A helical glutamine stood out on the target, an HPt domain-containing protein from a Spirochaetales bacterium, because the framework, CDR2 and CDR3 of the starting nanobody all converged on it. Every structure and binding outcome described here was computed rather than measured.

Target sequence: MHAVEEHHRFDKLIRKYYCDQQMIRELLKILVRDLPNSLHELEAGLMETNVAKVRKAAHSLANISGTVLESEILDLARKVEYACASQNLKEAELYLPPLRERVSELCVDAGKFLQVS

Starting nanobody: EVQLLESGGGLVQPGGSLRLSCAASGRMDGVKNSAWFRQAPGKERELVSEINNKGKIRYADSVKGRFTISRDNSKNTLYLQMNSLKPEDTAVYYCNAITFYGEGVAFYWGQGTLVTVSS

The two are predicted to dock like this:
């Protein structure tokens, strides 16, 4: 009777690893640690007008988000990478607010999963 | 729908043994993973051991060699044999099951059974 938890956000990840809870939990712990750090580096690069730093941080965001099947963050990170390849930090900066929002949401959802399940 | 009920907890001295049981009822044919979690006072709930429907087993490092998970499909019962118990094993132990439903997943939890390891 107590309690059913439906985890729609991570359902694809859970299915990918055939409900291996230890693997899923380790991946989410890495995500909660590393995504905010990479986002912070991207923000710092924008403040410094350092194209290479922004591109490197965006690459890290893309790799981490792709590993955990988070396509929205992956797509936004790729757009930042592409803008950096064209030396267009003004365009790259446009993607920062949605990146910040999506990373924050993901980390909250991952924290809930790790603490409750 | 799956319903889980744990039993077998109690007070035991360090070095002792307990066997926890988790009786399951409802639709068991969809269960892909069964697990034991535990939560000590003031700590986060942690995975202790899990077994999938293909028989793959995992243990938390802190219990390897001391705990054994097993499943009796004829009784729809999951077991946790706990040997060489330590005060650090004191916690409420929860049974957990994961099912697929449609394109999603669902987690089912028991209400827990208390294990106290103290001299």

Numbering runs sequentially along each chain, not by an antibody scheme, and residues belong to the binder unless assigned to the target. Each candidate was built from and compared with the working design, the best found so far.

## Candidate 1: positions 35 and 100

The swaps A35->V/F100->M replaced a CDR1 alanine that grazed the glutamine, target Q21, and a CDR3 ring resting on target R15 and C19. In the prediction, this looked like a far worse binder than the starting design, which was kept. No reliable pose emerged, so crowding by valine could not be distinguished from loss of the ring.

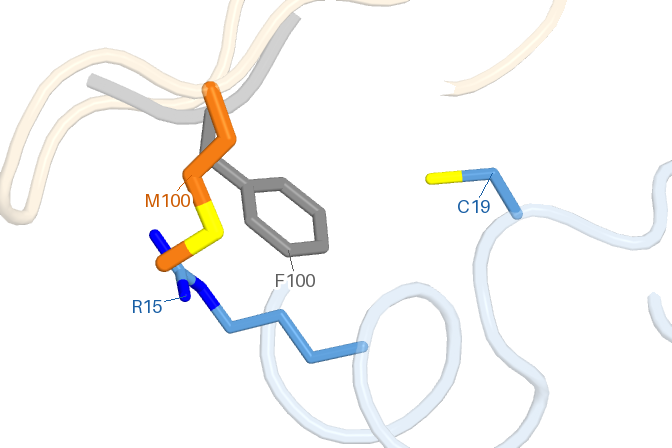
F100->M laid onto the earlier pose, with the old side chain gray, the new one orange and target R15 and C19 blue. The close-ups each come from a single predicted structure, whose polar contacts are dashed; the text goes by what most predictions agree on, which may be fewer bonds.

## Candidate 2: positions 53 and 58

In CDR2, N53->Y/R58->H changed an asparagine with no steady partner and an arginine that salt-bridged target D20 and touched target Q22. Predicted affinity increased, and this became the working design. Y53 lay against target Y18, while H58 kept only the contact with target Q22. N52 gained a hydrogen bond to the backbone of target Y18, and Q3 and L4 reached target H2, although Y101 left target E6. The added contacts may have outweighed the lost salt bridge.

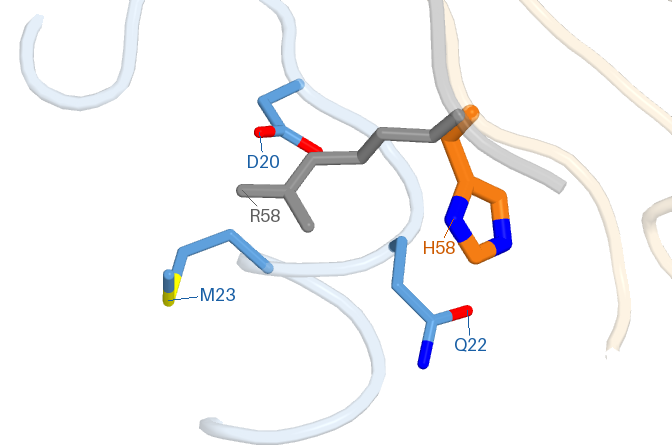
R58->H beside target D20, Q22 and M23.

## Candidate 3: positions 32 and 56

K32->M/K56->H removed a CDR1 lysine lying against target C19 and a CDR2 lysine paired with target D20. Carrying both swaps, the binder was expected to be much weaker, and they were dropped. It could not be placed with confidence. With R58 already gone, losing the remaining salt bridge to target D20 was a plausible cause.

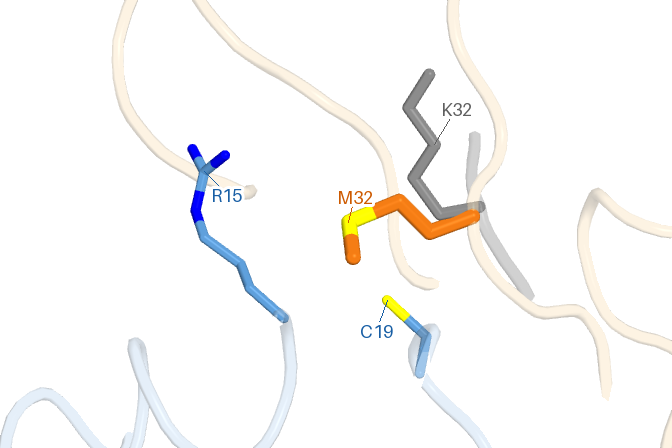
K32->M laid onto the earlier pose near target R15 and C19.

## Candidate 4: positions 33 and 104

N33->V/G104->D altered two hydrogen-bonding sites. N33 in CDR1 had bonded to target Q21 and the backbone of target C19, and the G104 backbone in CDR3 to target R15. The variant performed far worse in the model and was discarded. Its pose was uncertain, but valine lacks asparagine's side-chain amide, which may have contributed.

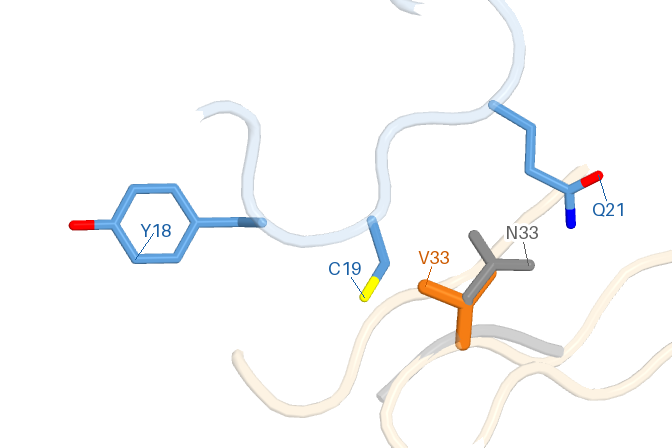
N33->V among target Y18, C19 and Q21.

## Candidate 5: positions 104 and 105

G104->Y/V105->I enlarged the same glycine and its neighbor, which touched target D11 and I14 and bonded to the former through its backbone. The pair was predicted to be strongly unfavorable for binding and was not kept. No dependable complex was found, perhaps because the loop could not accommodate the extra bulk.

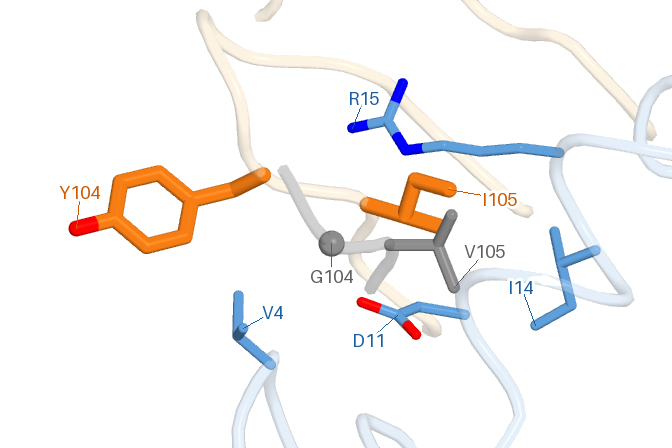
G104->Y/V105->I with target V4, D11, I14 and R15.

## Candidate 6: positions 105 and 107

V105->L/F107->L changed that valine and a CDR3 phenylalanine nestled among target E5, H7, I14 and F113. The modelled variant looked like a much poorer binder, so the working design stood. Both leucines kept their backbone hydrogen bonds, and L105 also reached target R15. However, L107 packed against only target F113, and N52 lost its bond to target Y18. Leucine probably could not fill the space covered by the broad aromatic ring.

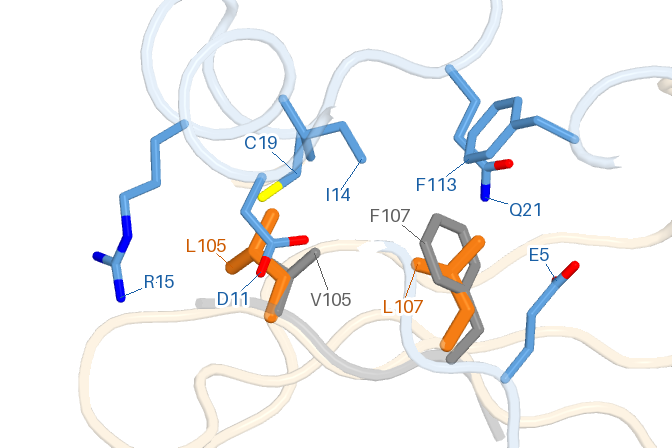
V105->L/F107->L with target residues including E5, D11, I14, R15 and F113.

## Candidate 7: positions 53 and 103

Y53->T/E103->D removed the ring beside target Y18 and shortened a CDR3 residue whose backbone bonded to target R15. Computed affinity roughly matched that of the working design, which was retained. D103 kept the bond, as a main-chain interaction often allows. Positions 52 to 54 lost their contacts with target Y18 and L4 its bond to target H2, while Y101 regained one to target E6. The tyrosine at 53 therefore seemed dispensable.

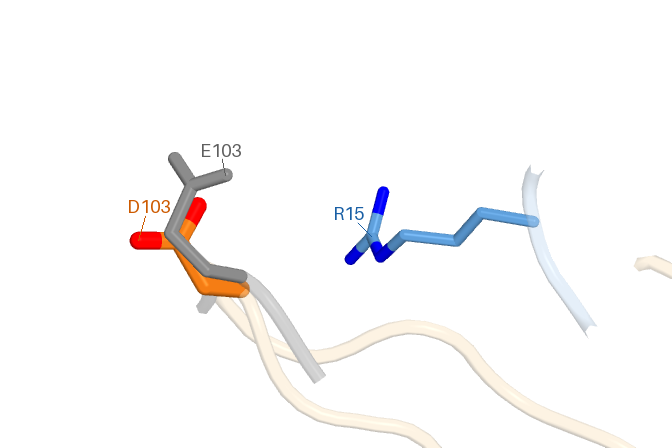
E103->D next to target R15.

## Candidate 8: positions 50 and 104

E50->Y/G104->R replaced the glycine bonded to target R15 and a CDR2 glutamate that bonded to the backbone of target Q21 and Q22, close to the like charge of target D20. With these swaps the binder was predicted to be far weaker, and it was set aside. No convincing pose remained. Any relief of repulsion may have been outweighed by lost hydrogen bonds or by bulk at either position.

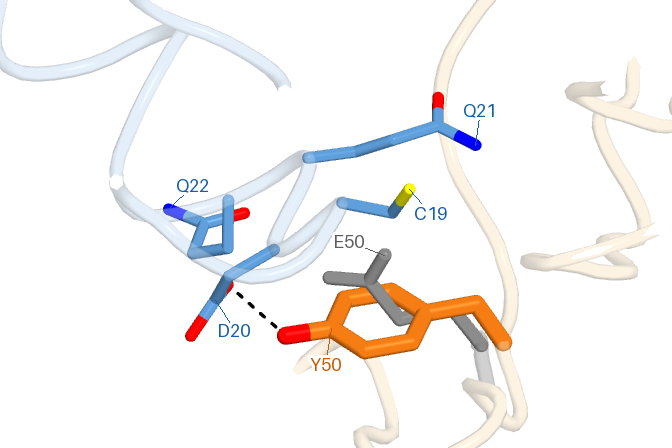
E50->Y facing target C19, D20, Q21 and Q22.

## Candidate 9: positions 100 and 104

F100->K/G104->D put charges in place of the ring on target R15 and C19 and the glycine bonded to that same arginine. Against the target, the variant was computed to perform far worse and was dropped. Its placement was unresolved. Every failed swap at 104 had come with a second change, so glycine itself had not been shown to be essential.

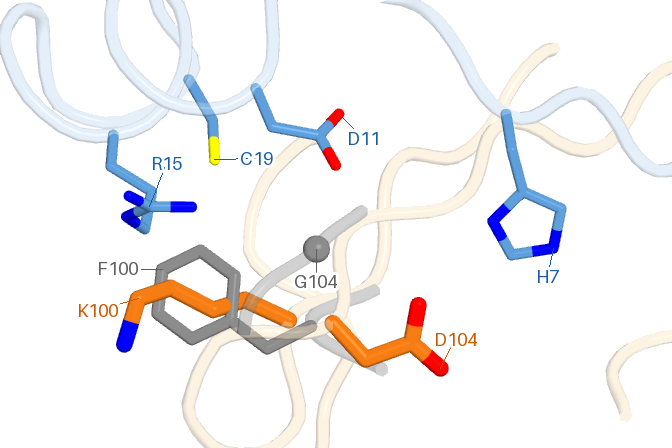
F100->K/G104->D near target H7, D11, R15 and C19.

## Candidate 10: positions 101 and 104

Y101->K/G104->S exchanged a CDR3 tyrosine that only brushed target R15, along with the glycine bonded to it. The pair was predicted to favor binding and entered the working design. K101 formed a salt bridge with target E6, and S104 hydrogen-bonded to target H8. Lysine plausibly suited the target's acidic N-terminal stretch, while serine may have been small enough to fit where larger residues had not.

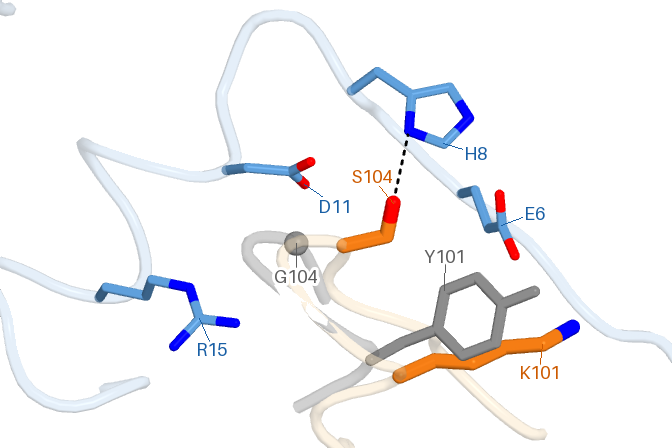
Y101->K/G104->S with target E6, H8, D11 and R15.

## Candidate 11: positions 58 and 106

H58->N/A106->I changed the histidine against target Q22 and a CDR3 alanine that scarcely reached target E5 and E6. Modelled affinity rose, and both swaps were carried forward. N58 still touched target Q22 and added a hydrogen bond to target D20, while I106 packed against target E6. The new polar partner, the larger packing surface or both could have explained the gain.

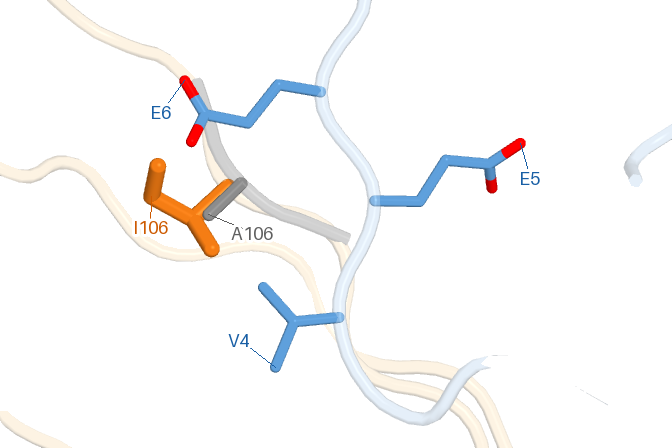
A106->I alongside target V4, E5 and E6.

## Candidate 12: positions 54 and 56

K54->Y/K56->Y replaced two CDR2 lysines, the first resting on target Y18 and the second salt-bridged to target D20. Carrying the tyrosines, the binder was expected to be much weaker and was rejected. It had no trustworthy pose. This second loss involving K56 suggested that its charge mattered, although neither candidate isolated it.

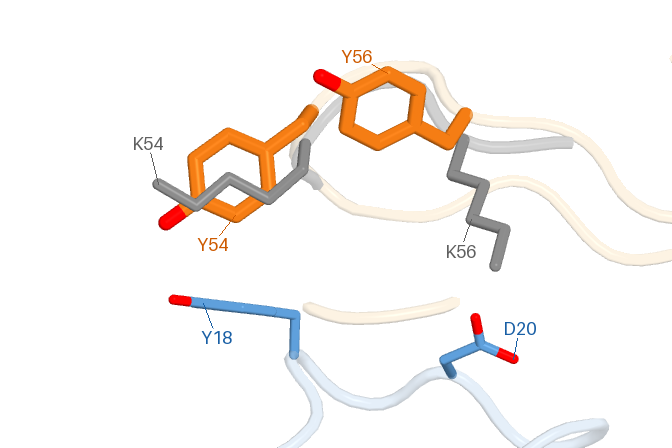
K54->Y/K56->Y laid onto the earlier pose by target Y18 and D20.

## Candidate 13: positions 53 and 100

Y53->I/F100->Y altered the ring on target Y18 and the ring on target R15 and C19. The variant performed far worse in the prediction and was not adopted. Both new residues kept those partners, and N33 and W109 gained packing, but hydrogen bonds from N52 to target Y18 and from V105 to target D11 disappeared. These modest changes did not clearly explain so large a drop.

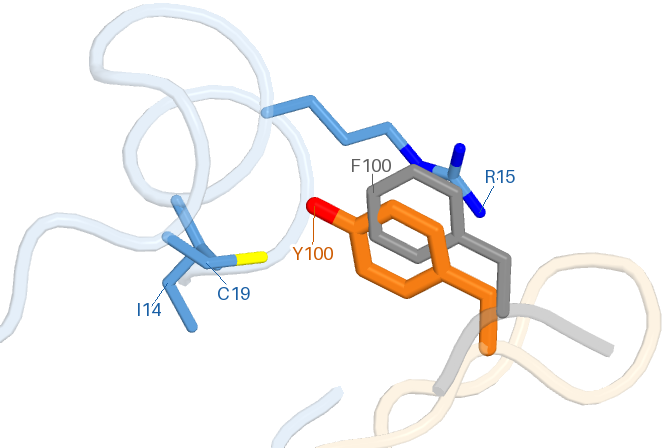
F100->Y beside target I14, R15 and C19.

## Candidate 14: positions 35 and 53

A35->L/Y53->I enlarged the alanine at the edge of target Q21 and replaced the tyrosine on target Y18. The combination was computed to be highly unfavorable for binding, leaving the working design unchanged. No pose could be assigned reliably. Crowding at 35 would also fit candidate 1, but I53 was a suspect too.

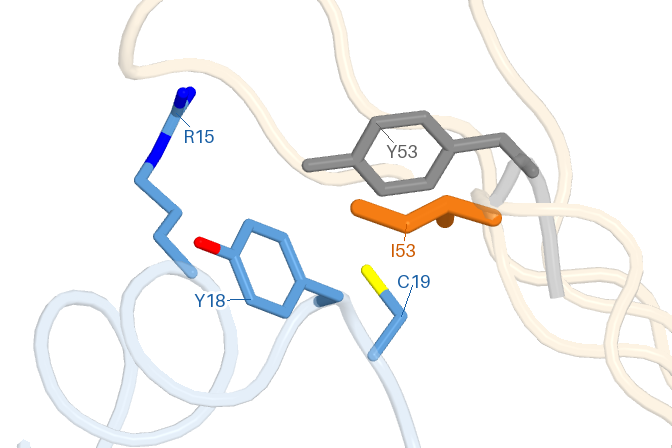
Y53->I laid onto the earlier pose near target R15, Y18 and C19.

## Candidate 15: positions 53 and 102

Y53->D/G102->K introduced charges at the contact with target Y18 and at a CDR3 glycine whose backbone bonded to target R15. In the model this looked like a far worse binder, and it was discarded. Without a credible pose the cause stayed open, though the loop may have needed backbone angles that glycine adopts most easily.

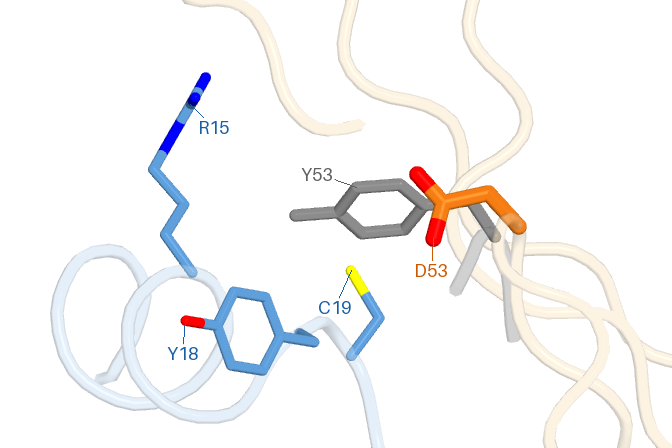
Y53->D laid onto the earlier pose with target R15, Y18 and C19.

## Candidate 16: positions 100 and 103

F100->Y/E103->D changed the ring on target R15 and C19 and the glutamate whose backbone bonded to target R15. Predicted affinity was about level with the working design, which stayed in place. Both conservative swaps preserved their contacts. Tolerance of Y100 here pointed toward I53, or its combination with Y100, as the problem in candidate 13.

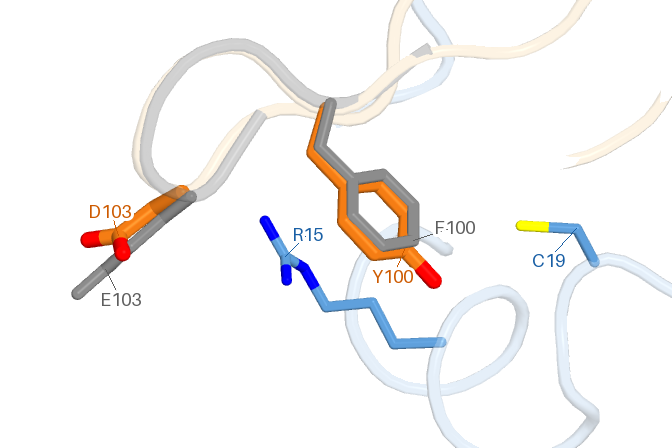
F100->Y/E103->D against target R15 and C19.

## What the target favored

The best design was candidate 11, which carried N53->Y/R58->N/Y101->K/G104->S/A106->I relative to the start. It was predicted to bind far better than the starting nanobody, through a confidently modelled interface.

Final sequence: EVQLLESGGGLVQPGGSLRLSCAASGRMDGVKNSAWFRQAPGKERELVSEINYKGKINYADSVKGRFTISRDNSKNTLYLQMNSLKPEDTAVYYCNAITFKGESVIFYWGQGTLVTVSS

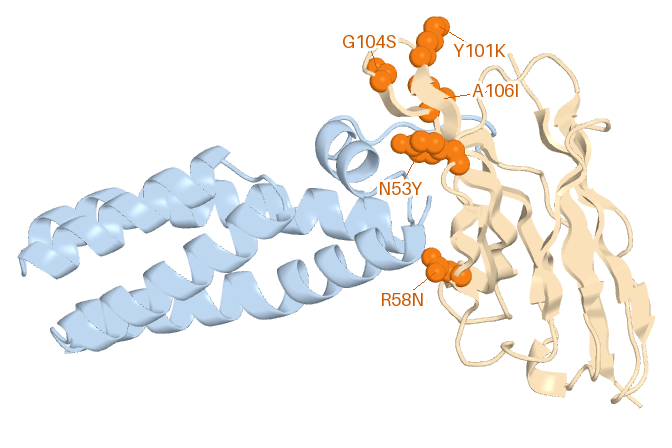
The final complex, with the target pale blue, the binder pale orange and side chains that differ from the start as orange spheres.

The predictions favored a polar network around target residues 18 to 22. N33, E50, N52 and N96 supplied hydrogen bonds, while a positive K56 and a polar N58 met target D20. F37, L47 and I98 packed around target Q21.

Along CDR3, they favored an aromatic residue at 100 against target R15 and C19, valine and phenylalanine at 105 and 107 over target I14, and backbone bonds from 102 and 103 to target R15. The backbones of F107 and W109 paired with the target's N-terminal stretch. Lysine at 101, serine at 104 and isoleucine at 106 each arrived in a favorable pair, although the new contacts of K101 and S104 did not persist in the final model.

The predictions disfavored candidates that put anything larger than serine at 104, enlarged A35 or G102, lost the aromatic ring at 100 or 107, or replaced N33, E50 or K56. Position 53 accepted tyrosine or threonine, whereas candidates with isoleucine or aspartate there fared badly. Because every swap was made in a pair, these preferences remained inferences.